# A helical minibinder on the surface of FlgN

The binder covered a long stretch of helices on the FlgN protein of Lachnospiraceae bacterium MD335, where nonpolar side chains lay among charged and polar ones. It was a 66-residue minibinder with two helices joined by a loop.

Target sequence: MDYRKTYELILNNLCSAYRKMLSMLDKIDGFDRLLNDVSDERRPDANLVYAIAAQKERMIAQLDSISVEVEELHVKLENMMSICQQIEELPMYKYLENLQLLTYYRINAIMNEEAVTTPQVIDKLTACKESMELDLMISEVPKEQRQIFMFVPDKK

Starting binder: MDEEEELEELIEEFEELHDEIKEKMIELKKSGKPDGPSTAEIVKAMPTMWRYYRLAIRMVIKKFAE

Computed backbone of the complex, before any changes:
């Protein structure tokens, strides 16, 4: 008879899930900025880079899990809305729509930023490696001893 | 050698996925909704976006590991 408890719970869970997604996306954005900063250092700290990557992966794994939950909750909400059209007029439903759109824009903003910054990080790391190899070749290693220089090869 | 080939494959996949996502966004804009994408369009896009973020991580790790 009265479905109010059911659809209010679904709406609350959806809003909570989207807020969690936004929090994790903000953290990914922060880690992307930190990674860019680390790549600007004269000698980037490999342990820090790996730690940043691990934290990003943890956030993405949680985003994966939450997006499965979100999909399931939306199916339930659409079923309820087919019975109770008044749900679309609720302030909480309007709030949910705003969270969805904000989340969508945040997701795309991070993608656009990574499309630019990830290649830049790769280029910076490449340039740093070439500079280190040149410094070793010039400093204490005469040209005839070039095989010593190969102790700093591309392959750790 | 193999690690450099793996990085090049990741970069290619990253660029291809970016193009795929851009094409989808263009299709969504052509659908003409002034208030943005539907719930279904937003939710359906999510797994692809998570894969894109993961590719970015893998490229950096692969470069740094070598």
């Amino acid at each position: 008879m009265d479905y109010r408890k059911t659809y209010e719970l679904i709406l609350n869970n959806l809003c909570s899930a989207y807020r969690k997604m936004l929090s994790m996306l903000d953290k990914i954005d922060g880690f992307d900025r930190l990674l860019n900063d680390v790549s600007d250092e004269r000698r980037p700290d490999a342990n820090l880079v790996y730690a940043i990557a691990a934290q990003k992966e943890r956030m993405i794994a949680q985003l994966d899990s939450i997006s499965v939950e979100v999909e399931e909750l939306h199916v339930k909400l659409e079923n309820m809305m087919s019975i109770c059209q008044q749900i679309e007029e609720l302030p909480m439903y309007k709030y949910l729509e705003n969270l969805q759109l904000l989340t969508y824009y945040r997701i795309n903003a991070i993608m656009n930023e990574e499309a630019v910054t990830t290649p830049q990080v790769i280029d910076k790391l490449t340039a740093c490696k070439e500079s280190m190899e040149l410094d070793l070749m010039i400093s204490e290693v005469p040209k005839e001893q070039r095989q010593i220089f190969m102790f700093v090869p591309d392959k750790k | 050698m193999d690690e450099e080939e793996e990085l090049e494959e990741l970069i290619e996949e990253f660029e291809e996925l970016h193009d795929e996502i851009k094409e989808k966004m263009i299709e969504l804009k052509k659908s003409g909704k002034p208030d943005g994408p539907s719930t279904a369009e937003i939710v359906k896009a999510m797994p692809t976006m998570w894969r894109y973020y993961r590719l970015a991580i893998r490229m950096v790790i692969k470069k740094f590991a070598e």

All structures and changes in binding were computed, and none was confirmed by measurement. Each step mutated the current lead, the best design up to that point. Residues below belong to the binder unless marked as the target's.

## Both helices and the C-terminal end

The first step introduced I21Y and I42L, and the variant was predicted to bind more weakly than the start. Y21, in helix 1, still lay against target M111, and L42, in helix 2, against target Q100 and Y104. Helix 1 gained contacts while T39, M46 and W50 lost some packing, suggesting that the new shapes disturbed the seating of helix 2.

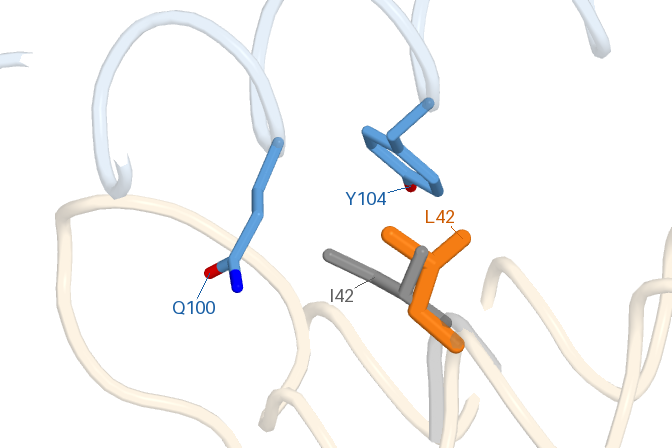
I42L is shown beside target Q100 and Y104, with the old side chain gray, the new one orange and target residues blue. Dashes in these pictures mark polar contacts in a single prediction; the description keeps to bonds found in a majority of the models.

Introducing A56R and E66K sharply lowered the predicted affinity. A56 had rested against target T118, and the backbone of the terminal E66 had hydrogen-bonded to target K129. The variant could not be placed reliably, so crowding by the long arginine remained only a possible cause.

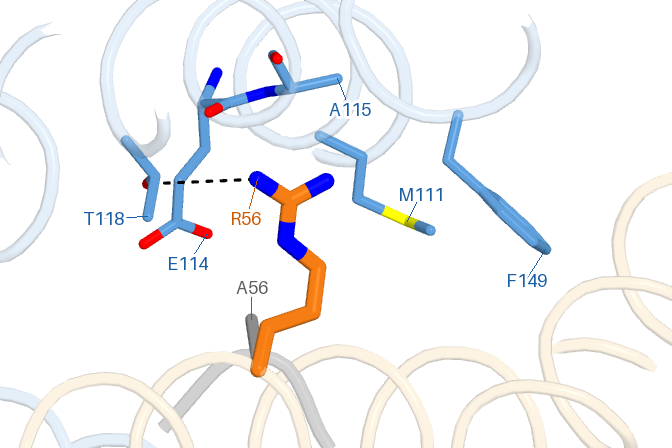
A56R is shown with target M111, E114, A115 and T118.

H18F with I57T improved the predicted affinity. In helix 1, H18 had only grazed the target, whereas F18 packed against target M111 and A115. In helix 2, T57 kept the contacts with target A53, K56 and E57 and added a hydrogen bond to that lysine. The nonpolar ring, the new hydroxyl or both may have helped. This variant became the current lead.

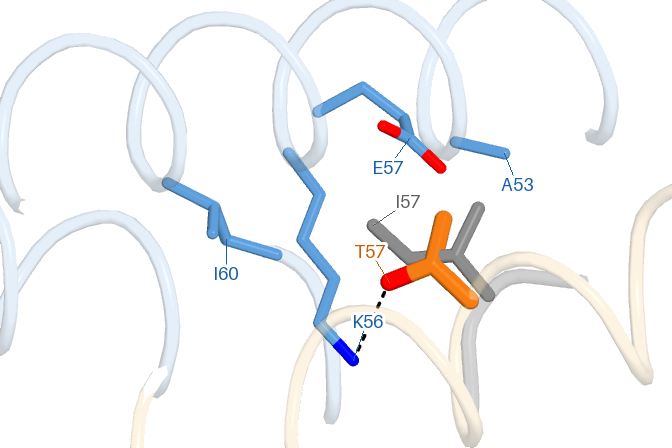
I57T is shown with target A53, K56, E57 and I60.

## The middle of helix 2 and its surroundings

For D35F with Y53F, the computed result was a large loss of binding relative to the current lead. Loop position 35 stayed at the fringe, near target L101. F53 kept the tyrosine's packing against target L25, I60, I110 and M111, but had no hydroxyl to bond to the backbone of target I107, a plausible source of some of the loss.

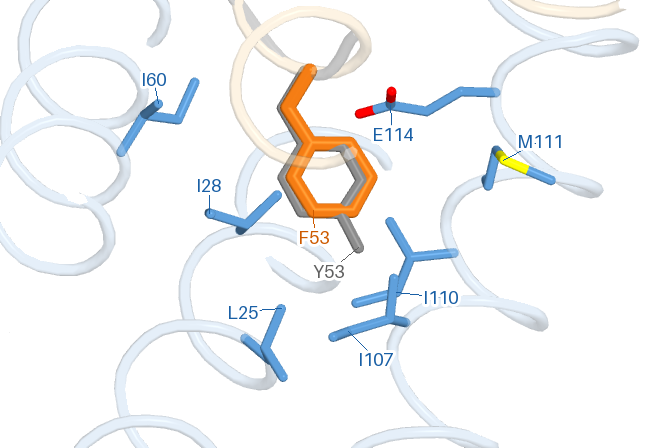
Y53F is shown among target L25, I60, I107, I110 and M111.

Together, M49A and R54E gave a predicted affinity that was badly compromised. Alanine scarcely reached target I107 and M111, which methionine had covered. R54 had lain against target I60 and formed a salt bridge with target D64; glutamate lost the bridge and most of that packing.

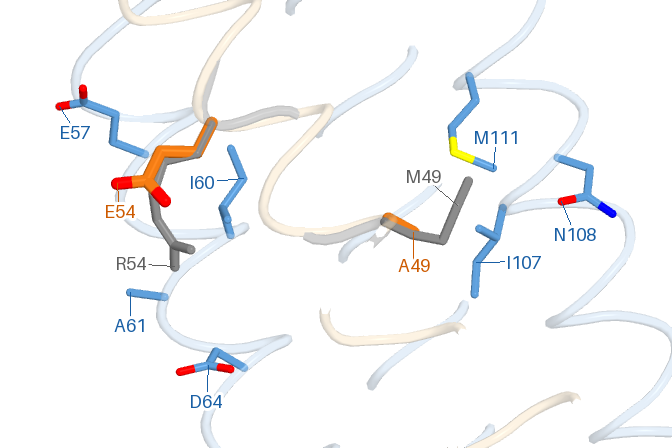
M49A and R54E are shown with target I60, D64, I107 and M111.

M49E and R54K, at the same positions, were a probable wash in predicted binding. K54 preserved both the packing and the salt bridge, while E49 kept target I107 but lost target M111. Methionine thus seemed dispensable here, and the previous loss may have reflected the reversed charge at 54, the very short side chain at 49, or both.

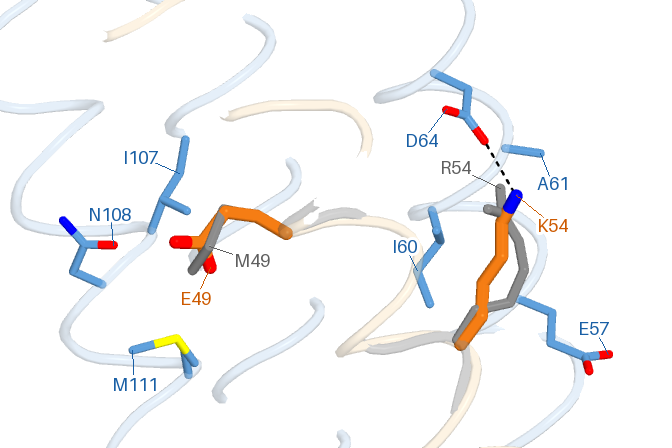
R54K and M49E are shown with target I60, D64, I107 and M111.

The M1L and Y53F variant was predicted to bind more weakly than the current lead. Neither residue at position 1 had a lasting contact with the target. F53 again packed broadly but lost the bond to the backbone of target I107, strengthening the inference that the tyrosine hydroxyl mattered.

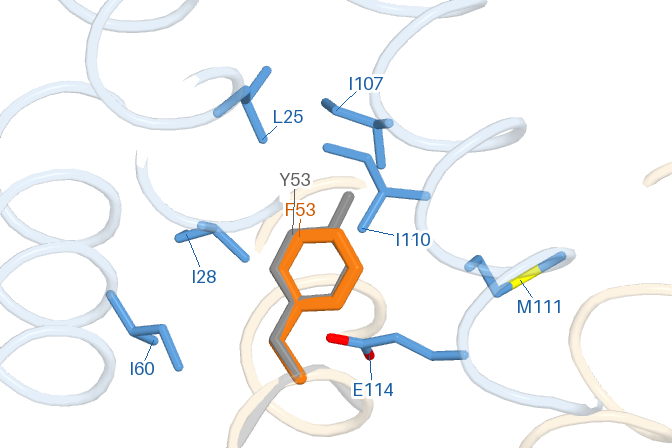
Y53F is shown with target I107, I110, M111 and E114.

Introducing P37L and W50H greatly lowered the modelled affinity. P37, in the loop, had touched target Y104. W50 had spanned target L25, L63, D64, S67 and I107, hydrogen-bonding to the serine and the backbone of target L63. Histidine may have been too small for this site, but no dependable pose emerged to test that idea.

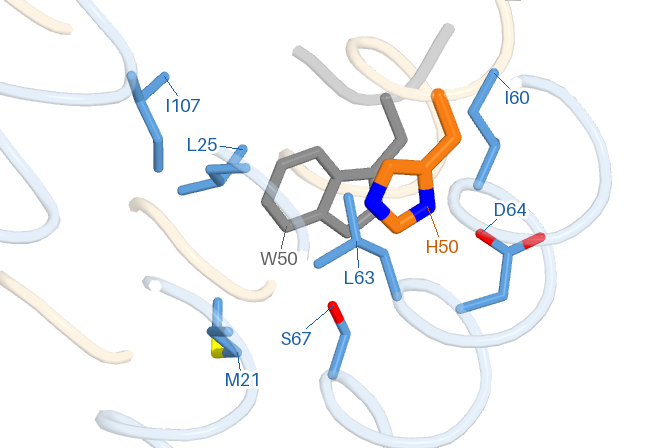
W50H is shown with target L25, L63, D64, S67 and I107.

M49L with W50I severely weakened the predicted affinity. L49 retained target I107 and M111, but I50 reached only target L63 and D64 and lacked the tryptophan's hydrogen bonds. The binder shifted, and F18 lost its packing, consistent with the large indole ring having held the pose.

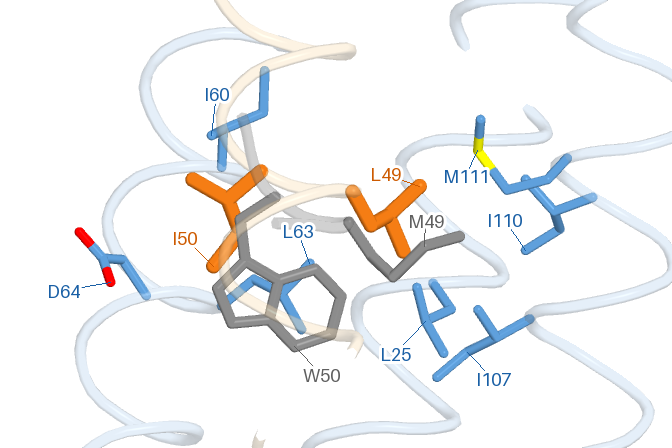
W50I and M49L are shown with target L63, D64, I107 and M111.

For L28R with A56D, the prediction was a large loss of binding. L28, in helix 1, had only brushed target Y104, and arginine found no steady partner. D56 gained a salt bridge to target K56 and a hydrogen bond to target T118, but sat near the acidic target D32 and E114. Repulsion, along with lost helix 1 packing, may have outweighed the new bonds.

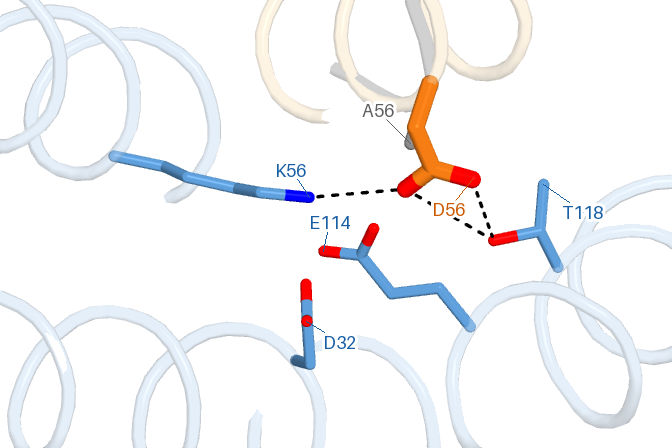
A56D is shown with target D32, K56, E114 and T118.

W50M and the reversion T57I gave a predicted affinity that was heavily compromised. The variant had no reliable placement, so its contacts could not be read. Chemically, it lacked both the indole that had bonded to target S67 and the threonine hydroxyl near target K56.

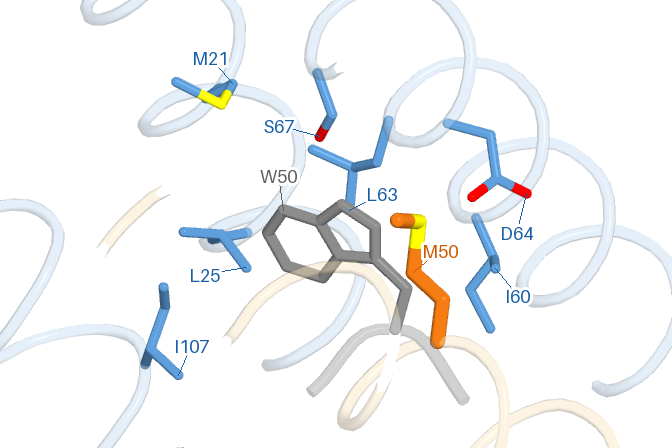
W50M is shown with target L25, L63, D64, S67 and I107.

## The ends of helix 2 and the patch around target M111

D35E and I61V probably made no difference to predicted binding. E35, like aspartate, only skimmed target L101. Near the end of helix 2, the shorter V61 kept target Y50 and gave up target A53, suggesting some tolerance for a smaller side chain. Neither mutation was kept.

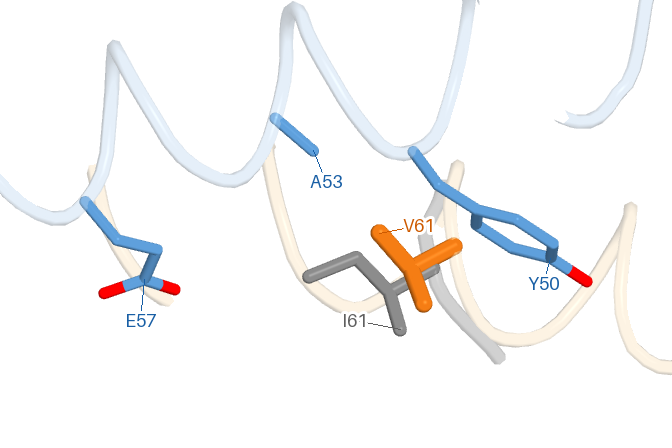
I61V is shown with target Y50, A53 and E57.

The V43D and A65S variant was expected to bind more weakly than the current lead. Early in helix 2, D43 traded packing against target E71 for hydrogen bonds to target Y18 and H74, while M46 and W50 lost packing against target S67. Position 65 remained marginal, near target Y50. The new bonds may not have repaid the cost of partly burying a charge.

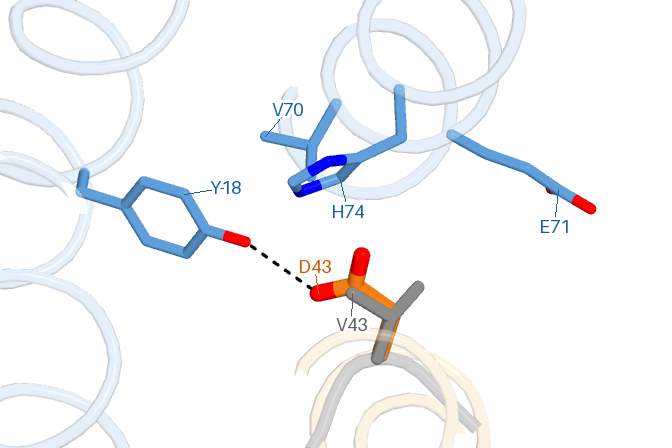
V43D is shown with target Y18, V70, E71 and H74.

Introducing F18M and M49F lowered the predicted affinity by a wide margin. M18 kept target A115 but lost target M111, while F49 met target I107 and M111 as methionine had. K22 also lost its hydrogen bond to target N112. Removing one ring, accommodating the other or both may have upset this patch.

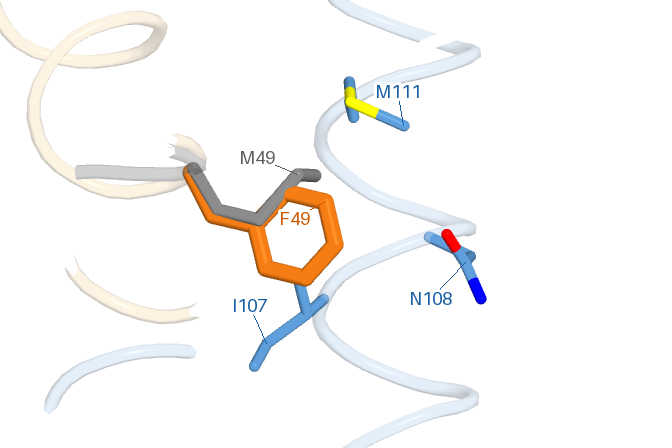
M49F is shown with target I107, N108 and M111.

Y52F with E66S left the predicted affinity about as it was. F52 stayed on target M111 and added target A115, while S66 replaced a salt bridge to target K129 with a backbone hydrogen bond. Unlike its neighbour Y53, Y52 had made no hydrogen bond to the target in the current lead, perhaps explaining the tolerance. The pair was not carried forward.

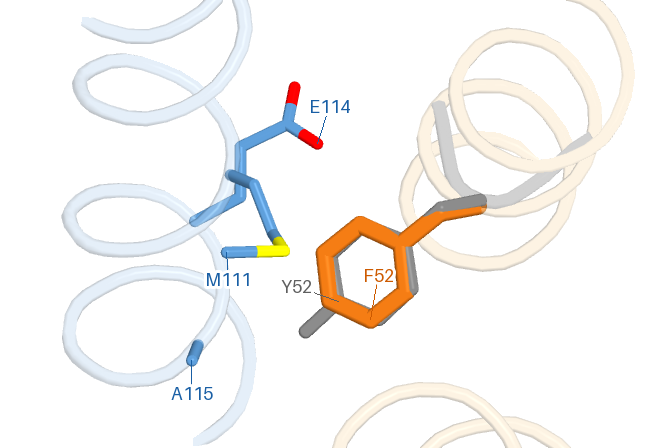
Y52F is shown with target M111, E114 and A115.

For M1K with F64E, the computed result was a gain in binding over the current lead. K1 had no steady target contact. E64 kept the packing against target A46, V49 and Y50 but lost target L125. Backbone hydrogen bonds appeared from E64 and E66 to target K129 and from A65 to target Y50, so a better-seated C terminus was a plausible explanation. Both mutations entered the current lead.

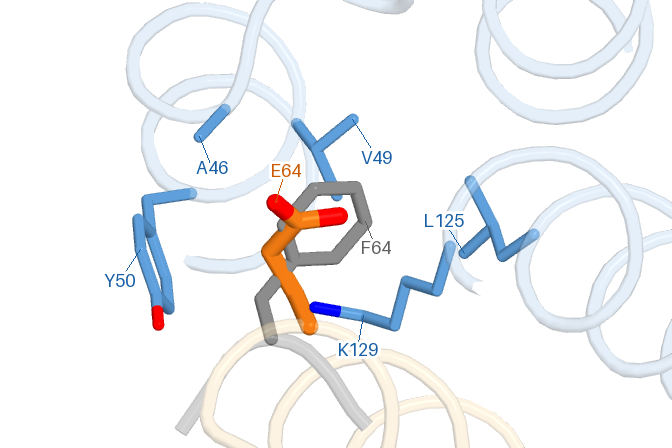
F64E is shown with target A46, V49, Y50, L125 and K129.

T39A and Y53M gave a reduced predicted affinity. At the start of helix 2, alanine lost the hydrogen bond to target Q100 and most packing against target H74 and Q100. M53 still lay among nonpolar residues but lost target M111 and the bond to the backbone of target I107. Either change could have contributed.

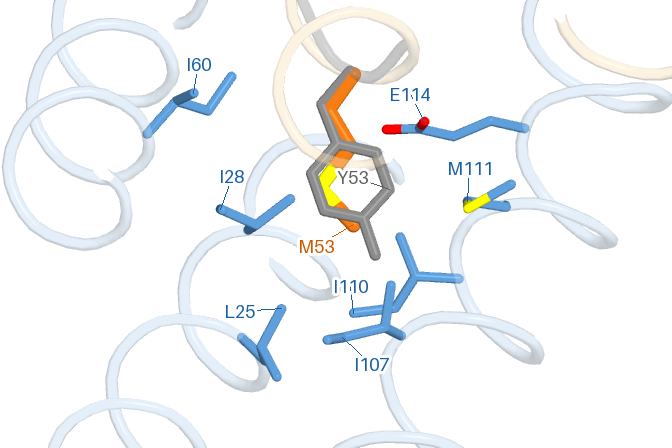
Y53M is shown with target L25, I28, I60, I107 and I110.

I11F and I21L, both in helix 1, were a probable impairment to predicted binding. F11 reached target P119 and I122, where isoleucine had made no steady contact, and L21 stayed on target M111. However, K22 lost its bond to target N112, and M46 and W50 lost some packing. Gains at the edge may have come at the centre's expense.

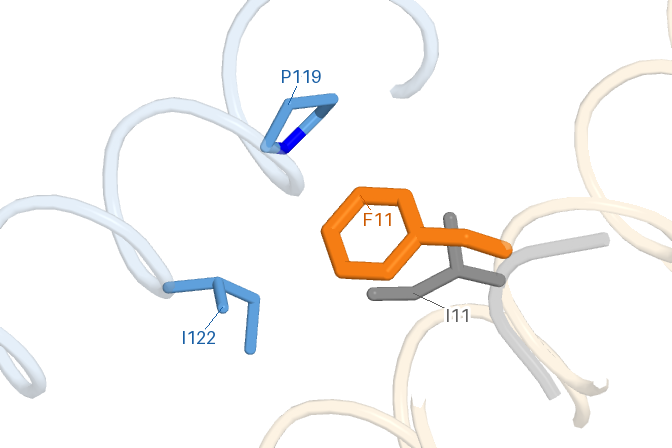
I11F is shown with target P119 and I122.

## The whole interface

The best design carried M1K, H18F, I57T and F64E. It was predicted to bind far better than the start, with a confidently modelled interface.

Final binder: KDEEEELEELIEEFEELFDEIKEKMIELKKSGKPDGPSTAEIVKAMPTMWRYYRLATRMVIKKEAE

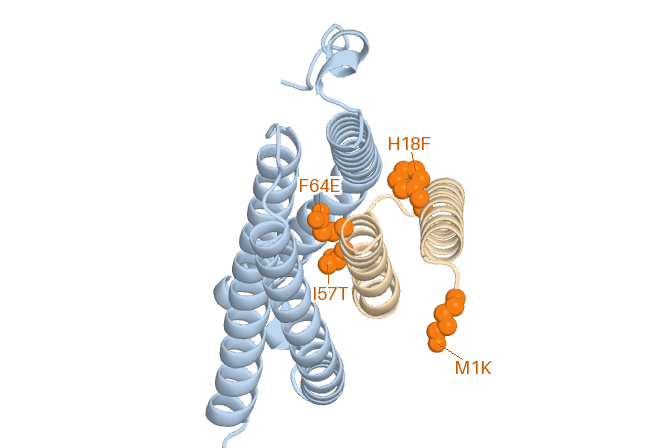
The final complex is shown with the target pale blue, the binder pale orange and the side chains changed from the start as orange spheres.

Because mutations came in pairs, preferences at single positions remained inferences. The predictions favored an interface built on helix 2, with tryptophan at 50 and tyrosine at 53 each combining broad packing with hydrogen bonding, a positive charge at 54 facing target D64, and a small residue at 56. Around that centre, they favored phenylalanine at 18, threonine at 57, and glutamate at 64 with the nearby backbone bonded to the target.

Phenylalanine at 52, valine at 61 and, alongside lysine at 54, glutamate at 49 appeared tolerable. The predictions argued against replacing W50 or Y53, placing acids at 43, 54 or 56, and adding helix 1 contacts that loosened the central packing of helix 2.